# Design review: a minibinder against ribosomal RNA small subunit methyltransferase G

The starting design was a 74-residue minibinder that laid its second and third helices across a mostly helical face of ribosomal RNA small subunit methyltransferase G from Dethiosulfovibrionaceae. All structures and outcomes here were computed, not measured.

Target sequence: MKNEKILTLPDISQTTEDRLRAYCELLSHWSSEKVRLTGPKDKETIWSDHIQDCLFALSLLPERGRIIDVGTGGGLPGAAWAICRPDLEVFLLDSQSRKTNALASVIEALGLKNVQVLWGRSEEIAKTERESFDLATARGVSELGIVAEYLSPLVAVGGTVLAIKGPGYVEEMEKIGGRWDTLALGKPDIQGYVNGERQGFLISMVKTGPCPDRFPRKPGKAEKTPWWEDKK

Starting design: DLEARLESGDLTTEEMQAVYRLIIVVARQIRELARADASGDSSSSAANGAIRALLRALLERLMPILAKAIQKRL

Modelled complex:
């Protein structure tokens, strides 16, 4: 193994950075006062560990179209991408109504016209929005194989499933053993980055065909009976 | 009365967006002045420090106003 691809933090305009910084301030304040939208509450940690972390993936975003962020939490990475790419339609999905209610109000207050907030589970959204997105992503939701089951049914053929993972992805990928075609996904492309002292990995898979109708399975099933271990 | 509405969080969508835009401007000015101080002019540094403190105080007023207005919409 010679070298991994290493992404660097992209240049963004001052206007974009100002908006991201203001979003960071709001997340810090809101999480301290009302509904915890991020793990850390201080703005410098939110900036460095969450906002800037989202920016490494910008070169992977589609030229146009619809993106869904599954398990968006504090709206990340989706809201950060929407600020950077006002030309894309970004959907922020979370199963916790408290988080989605807070996010919807935040998005309205910020005037982000290219963002919609959805309350629900990805399995249920896939019934009405099946294969309608150009890219689906998740960050900090679950292990890689489970994330792939959540995302593949949402992505149109030719689109991208993007998982944002830490170094533990290696062991998670070994469990799958190359069986990505079960979910109509191609071979993963892996791009690494370093954010401060933290290693991150962007794992992208092309949607090669329609996801089999049996996916996604019922809510919660993916975590109880991983698809790569399910004989039925 | 605007002041009473600000304290209660009774703002229109347009007013909330105006407050957010002001937060953007104030936060940017704080960063610009911090950058200028790092450049090392000690007499400008004292004035910049005082201005930054005033802008920080303003930012600390603006954030609760926006947050309360958002909360009221929930």
């Amino acid at each position: 193994m010679k070298n991994e691809k290493i992404l660097t933090l992209p240049d963004i305009s001052q206007t974009t950075e100002d908006r991201l910084r203001a979003y960071c301030e709001l997340l810090s304040h809101w999480s301290s006062e009302k509904v915890r939208l991020t793990g850390p509450k201080d703005k410098e940690t939110i900036w460095s560990d969450h906002i800037q972390d989202c920016l490494f993936a910008l070169s992977l975003l589609p030229e146009r179209g619809r993106i869904i962020d599954v398990g968006t939490g504090g709206g990340l990475p989706g809201a950060a991408w929407a600020i950077c790419r006002p030309d894309l339609e970004v959907f922020l999905l979370d199963s916790q109504s408290r988080k989605t209610n807070a996010l919807a109000s935040v998005i309205e207050a910020l005037g982000l016209k290219n963002v919609q907030v959805l309350w629900g589970r990805s399995e249920e959204i896939a019934k009405t929005e099946r294969e309608s997105f150009d890219l689906a992503t998740a960050r900090g939701v679950s292990e890689l194989g489970i994330v792939a089951e959540y995302l593949s049914p949402l992505v149109a053929v030719g689109g991208t499933v993007l998982a944002i993972k830490g170094p533990g992805y290696v062991e998670e990928m070994e469990k799958i053993g190359g069986r990505w075609d079960t979910l109509a996904l191609g071979k993963p492309d892996i791009q690494g980055y370093v954010n401060g002292e933290r290693q991150g990995f962007l794992i992208s898979m092309v949607k090669t065909g329609p996801c089999p109708d049996r996916f996604p399975r019922k809510p919660g099933k993916a975590e109880k009976t991983p698809w790569w271990e399910d004989k039925k | 009365d605007l002041e009473a509405r600000l304290e209660s969080g009774d703002l229109t969508t347009e007013e909330m967006q105006a407050v957010y835009r002001l937060i953007i401007v104030v936060a940017r000015q704080i960063r610009e002045l911090a950058r200028a101080d790092a450049s090392g002019d000690s007499s400008s540094s004292a004035a910049n420090g005082a201005i930054r403190a005033l802008l920080r105080a303003l930012l600390e007023r603006l954030m609760p106003i926006l947050a309360k207005a958002i909360q009221k919409r929930l």

On binder helix 2, T13, M16 and Q17 gathered around target E108 and A109, Y20 lay against target A22 and L110, and R28 and R31 formed salt bridges with target D18. On helix 3, M63, A67, I70 and Q71 covered the patch around target L26, H29 and W30, while R73 paired with target E108. The terminal L74 also rested on target W30.

Each step edited the best design so far, called the reference. Target residues are always marked as such, and all others are the binder's.

Step 1. As I read the prediction, M16R, R28A and L74Y together were a large loss for binding. In the reference, M16 had touched target A109, R28 had paired with target D18, and L74 had sat among target W30, N101 and A102. The variant could not be placed reliably, so its contacts were unknown. The lost salt bridge, the new charge and the bulkier terminus were all possible causes.

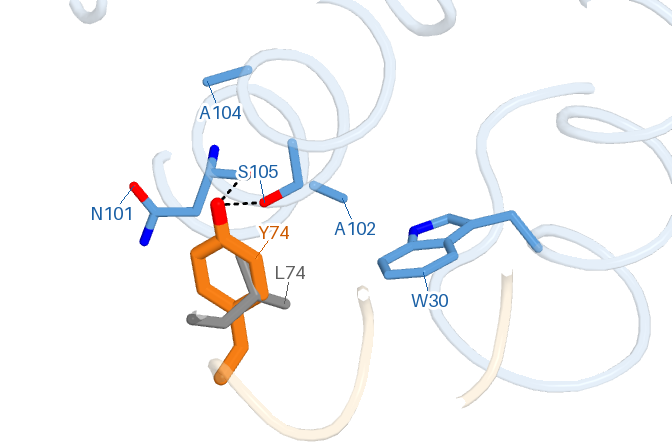
L74Y is shown with target W30, N101 and A102, the old side chain in gray, the new one in orange and target residues in blue. Throughout, dashed lines are the polar contacts of just the one model drawn; a bond that most other predictions lack is treated as absent in the text.

Step 2. For the R28K, M63H and R73G variant, predicted affinity fell far below the reference. R28 and R73 had formed salt bridges with target D18 and E108, and M63 had lain across target E25, L26 and H29. No dependable pose emerged. Lysine shortened one charged side chain, glycine removed another, and histidine replaced a flexible nonpolar chain with a polar ring, but their effects could not be separated.

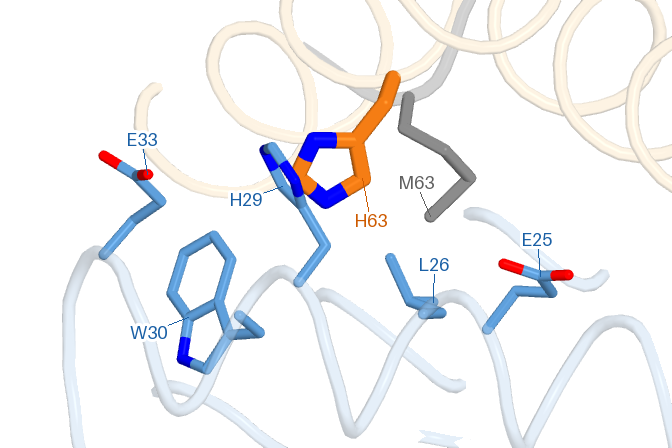
M63H is shown with target E25, L26 and H29, the variant laid onto the earlier design's pose.

Step 3. Computed affinity after T13I and M16Q was sharply reduced. T13 had hydrogen-bonded to target E108, which an isoleucine side chain cannot do, and M16 had given target A109 a nonpolar neighbour. Changing both may have loosened this end of helix 2, though the variant's position was too uncertain to confirm it.

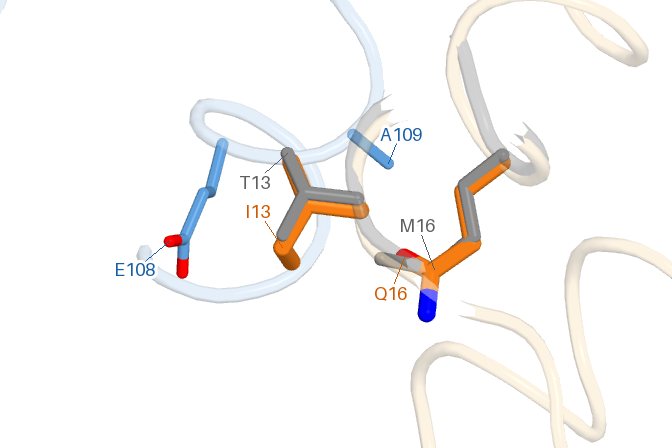
T13I and M16Q are shown with target E108 and A109.

Step 4. Edited by R21E, I24V and A67L, the binder was predicted to bind far more strongly. R21 had made no lasting contact, whereas E21 formed a salt bridge with target R19. V24 kept its contact with target D18 and added target A22. L67 stayed on target H29 and W30 and also reached target L26. Nearby, L59 met target E25 and E60 hydrogen-bonded to target H29, while P64 left target H29 and I70 left target L26. Better charge matching and a fuller hydrophobic patch probably helped, though no edit was tested alone. All three were carried forward.

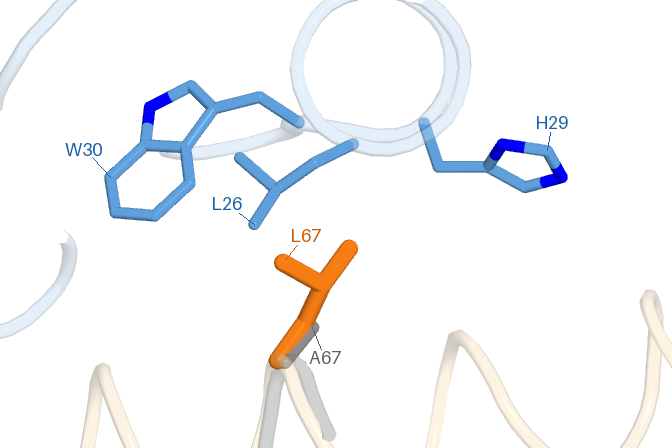
A67L is shown with target L26, H29 and W30.

Step 5. I read Q71K as a gain for predicted binding. Like the glutamine in the reference, lysine leaned on target W30 and hydrogen-bonded to the backbone of target S31. Its longer aliphatic stem may have suited the indole ring, but the unchanged contacts did not explain the gain. K71 joined the reference.

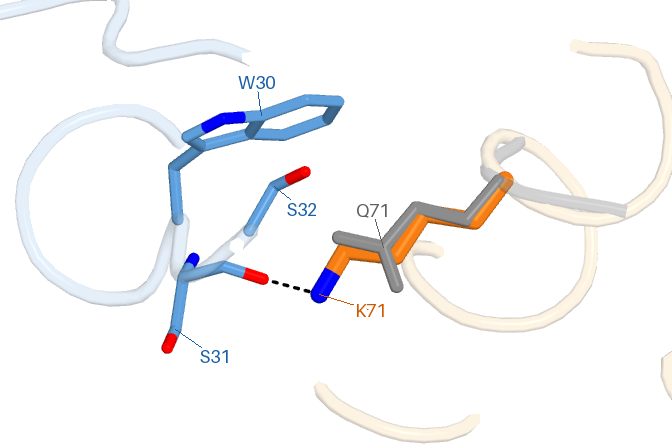
Q71K is shown with target W30, S31 and S32.

Step 6. For the Y20F and L74I variant, modelled affinity rose above the reference. F20 gave up tyrosine's hydrogen bonds to the backbone of target R19 and Y23 but kept its ring against target A22 and L110. I74 touched target W30, N101 and A102, as leucine had, and the backbone of I70 gained a hydrogen bond to target S105. The hydroxyl appeared dispensable, although either edit could have supplied the gain. Both were carried forward.

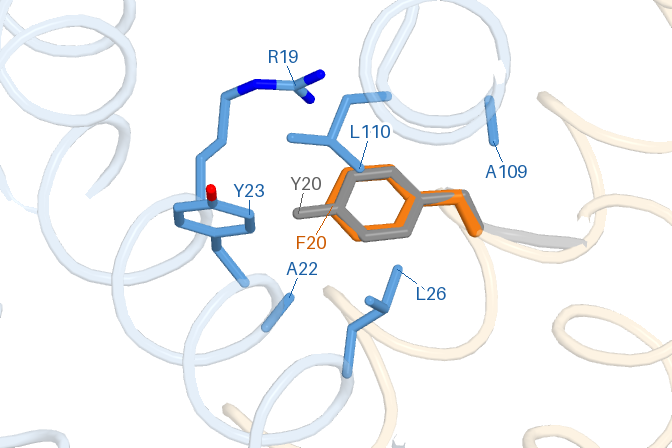
Y20F is shown with target R19, A22, Y23 and L110.

Step 7. Expected affinity after V25E, G49A and A50R was reduced. None of these positions held a stable contact with the target before or after, yet R28 lost its salt bridge to target D18. A glutamate about one turn from R28 might have competed for the arginine, or the edits might have shifted the helices. The reference was kept.

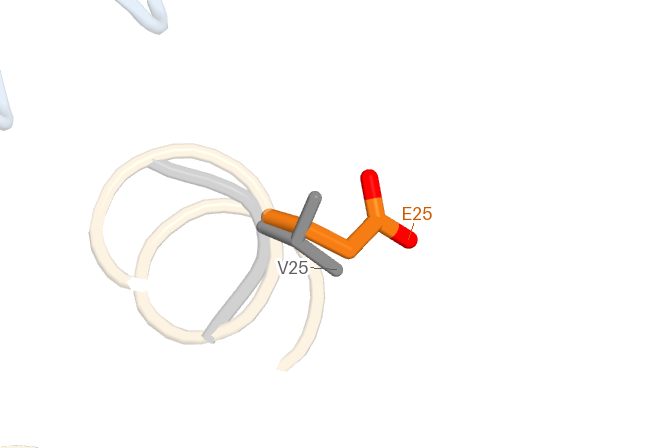
V25E is shown, with no target residue near enough to be drawn.

Step 8. With R28Y, the binder was predicted to bind far less strongly. R28 had lain against target Q14 and D18 and formed a salt bridge with the latter, while the variant found no convincing placement. This single edit suggested that the acidic site needed a long, positive side chain, for which a neutral aromatic ring was a poor substitute.

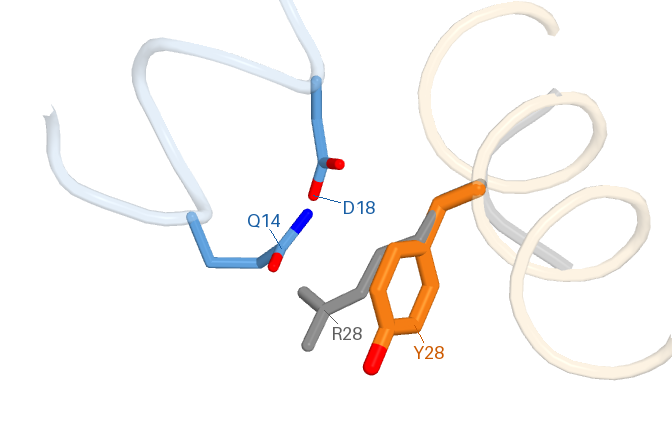
R28Y is shown with target Q14 and D18.

Step 9. To my eye, M16Q, Q17N and A27L together were a non-event for predicted binding. Q16 kept target A109 but lost target E108. N17 hydrogen-bonded to the backbone of target E108 and A109, where Q17 had bonded to the former and rested against target A109 and G111. L27 made new contacts with target A22 and E25, while E60 lost its packing against target H29 and neared the like-charged target E25. Gains and losses may have cancelled, and the reference stood.

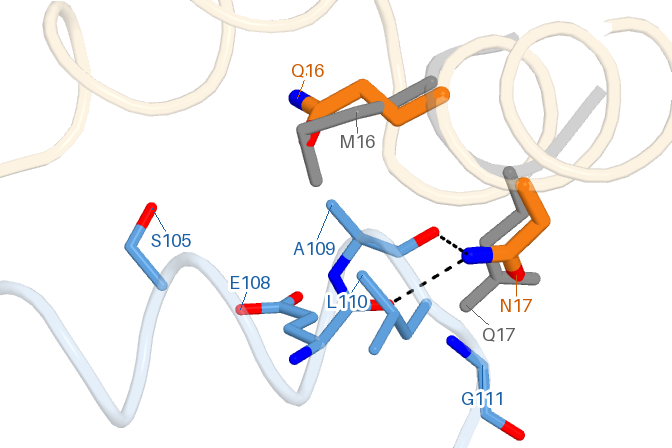
Q17N and M16Q are shown with target E108, A109 and G111.

Step 10. For A27L alone, computed affinity stayed about level with the reference. Leucine again reached target A22 and E25, which alanine had not. E60 again lost its packing against target H29 and approached target E25, so repulsion may have offset the added contact. The edit was not kept.

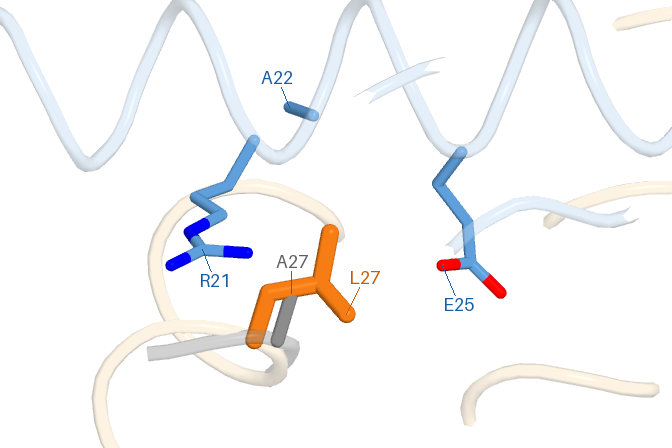
A27L is shown with target R21, A22 and E25.

Step 11. Predicted affinity after T13I and V25E was reduced. I13 lost threonine's hydrogen bond and only grazed target E108, and M16 slipped off that residue. E25 did not engage the target, but the salt bridge from R28 to target D18 disappeared, even as R31 settled against that aspartate. The same bridge had broken in step 7, which made the shared V25E the likelier cause.

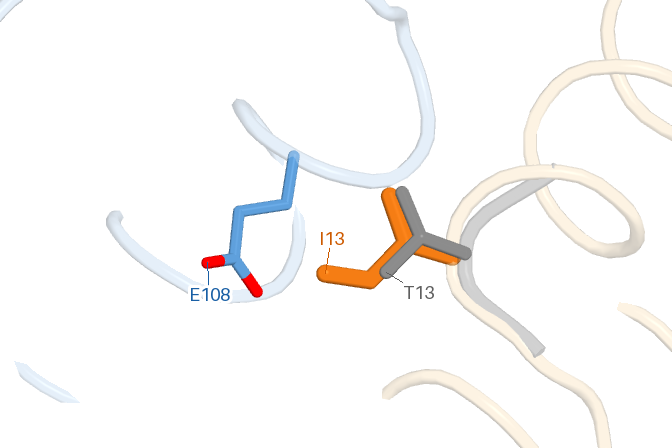
T13I is shown with target E108.

Step 12. Edited by M16Q alone, the binder was expected to bind far less strongly. Methionine had touched target E108 and A109, and glutamine kept only the latter. On helix 3, hydrogen bonds from I70 to target S105 and from K71 to target S31 were also lost. A polar amide seemed less able to seat this region. The same edit had been tolerated in step 9, so Q17N, A27L or both may have compensated there.

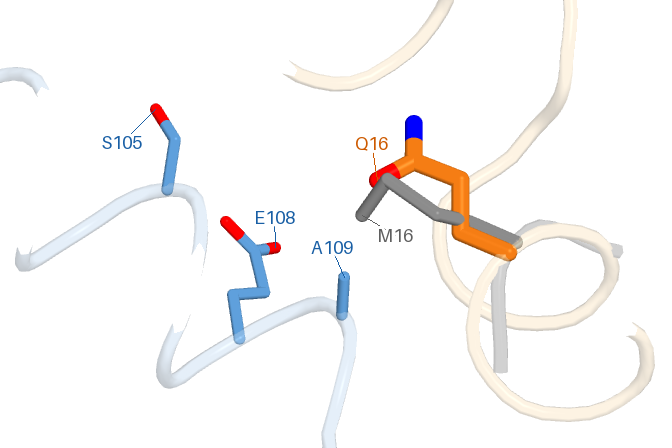
M16Q is shown with target S105, E108 and A109.

Step 13. As I saw it, T13I, Q17N and A27L made little difference to modelled binding. I13 only brushed target E108, and M16 lost its contact there. N17 again bonded to the backbone of target E108 and A109, and L27 reached target A22 and E25, with the same changes at E60. The variant seemed to exchange contacts without net benefit and was set aside.

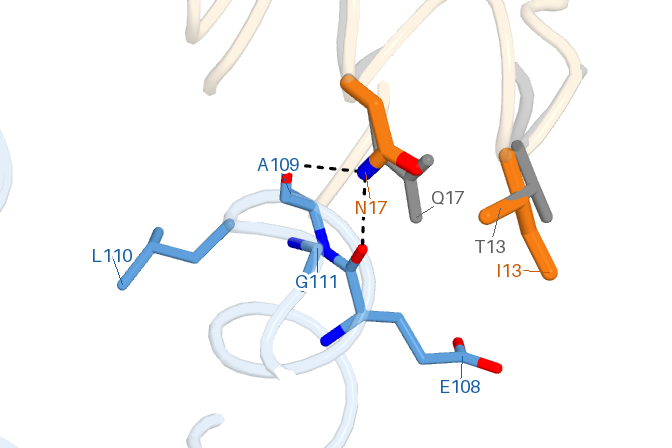
Q17N and T13I are shown with target E108, A109 and G111.

Step 14. For the M16N, R28Y and K71H variant, predicted affinity fell steeply. The binder adopted a different pose. N16 had no lasting partner, and Y28, displaced from target Q14 and D18, merely skimmed target S105. H71 left target W30 and S31 for target Q14 and D18, hydrogen-bonding to the aspartate. These contacts probably reflected the loss of the original arrangement, which R28Y alone had already disrupted in step 8.

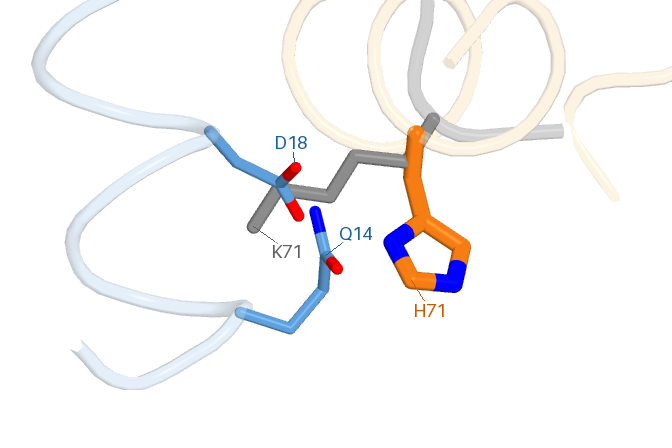
K71H is shown with target Q14 and D18, the old binder laid onto the new pose.

Step 15. Computed affinity after T13I alone was essentially unchanged. Isoleucine lay against target E108 without threonine's hydrogen bond, and M16 lost its contact with that residue. Neither interaction therefore seemed essential, which pointed further toward V25E in step 11 and, less directly, M16Q in step 3. The reference kept T13.

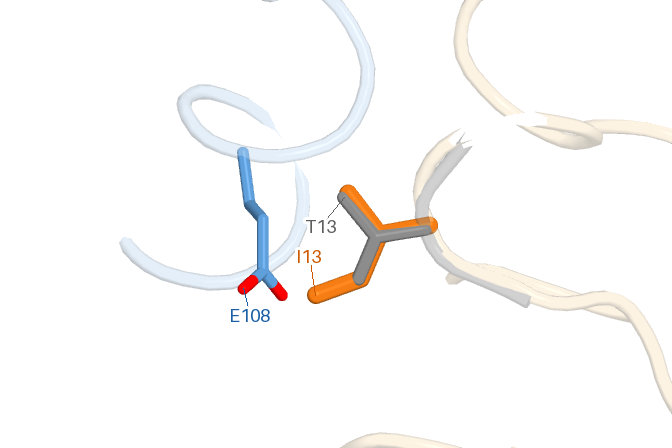
T13I is shown beside target E108.

The best design was the reference from step 6. It carried Y20F, R21E, I24V, A67L, Q71K and L74I, had a confidently modelled interface, and was predicted to bind far better than the start.

Final design: DLEARLESGDLTTEEMQAVFELIVVVARQIRELARADASGDSSSSAANGAIRALLRALLERLMPILLKAIKKRI

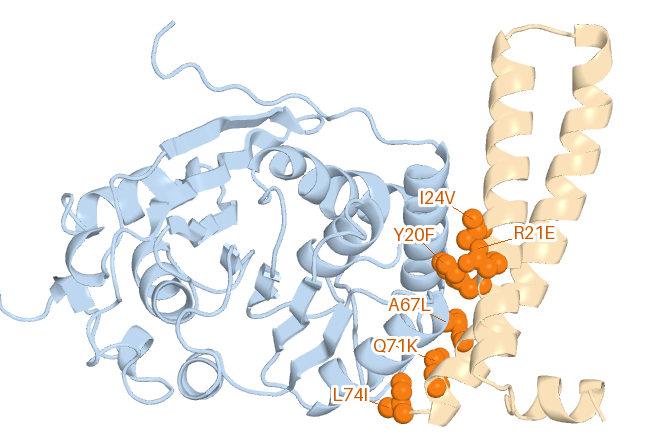
The final complex is shown with the target in pale blue, the binder in pale orange and side chains that differ from the start as orange spheres.

On helix 2, the predictions favored matched charges beside nonpolar packing. That meant arginines at 28 and 31 facing target D18, glutamate at 21 facing target R19, methionine at 16 against target A109, and phenylalanine at 20 and valine at 24 around target A22. Along helix 3 and the terminus, they favored nonpolar side chains at 63, 67, 70 and 74 over the patch around target L26, H29 and W30, with lysine at 71 beside the tryptophan. Single edits supported M16, R28 and K71. The other preferences rested on grouped edits or, for R31 and I70, on contacts alone.

The predictions argued against tyrosine at 28, an uncompensated polar residue at 16, and probably glutamate at 25, which appeared to disturb a salt bridge without touching the target. Position 13 accepted threonine or isoleucine, and leucine at 27 added contact without improving predicted binding.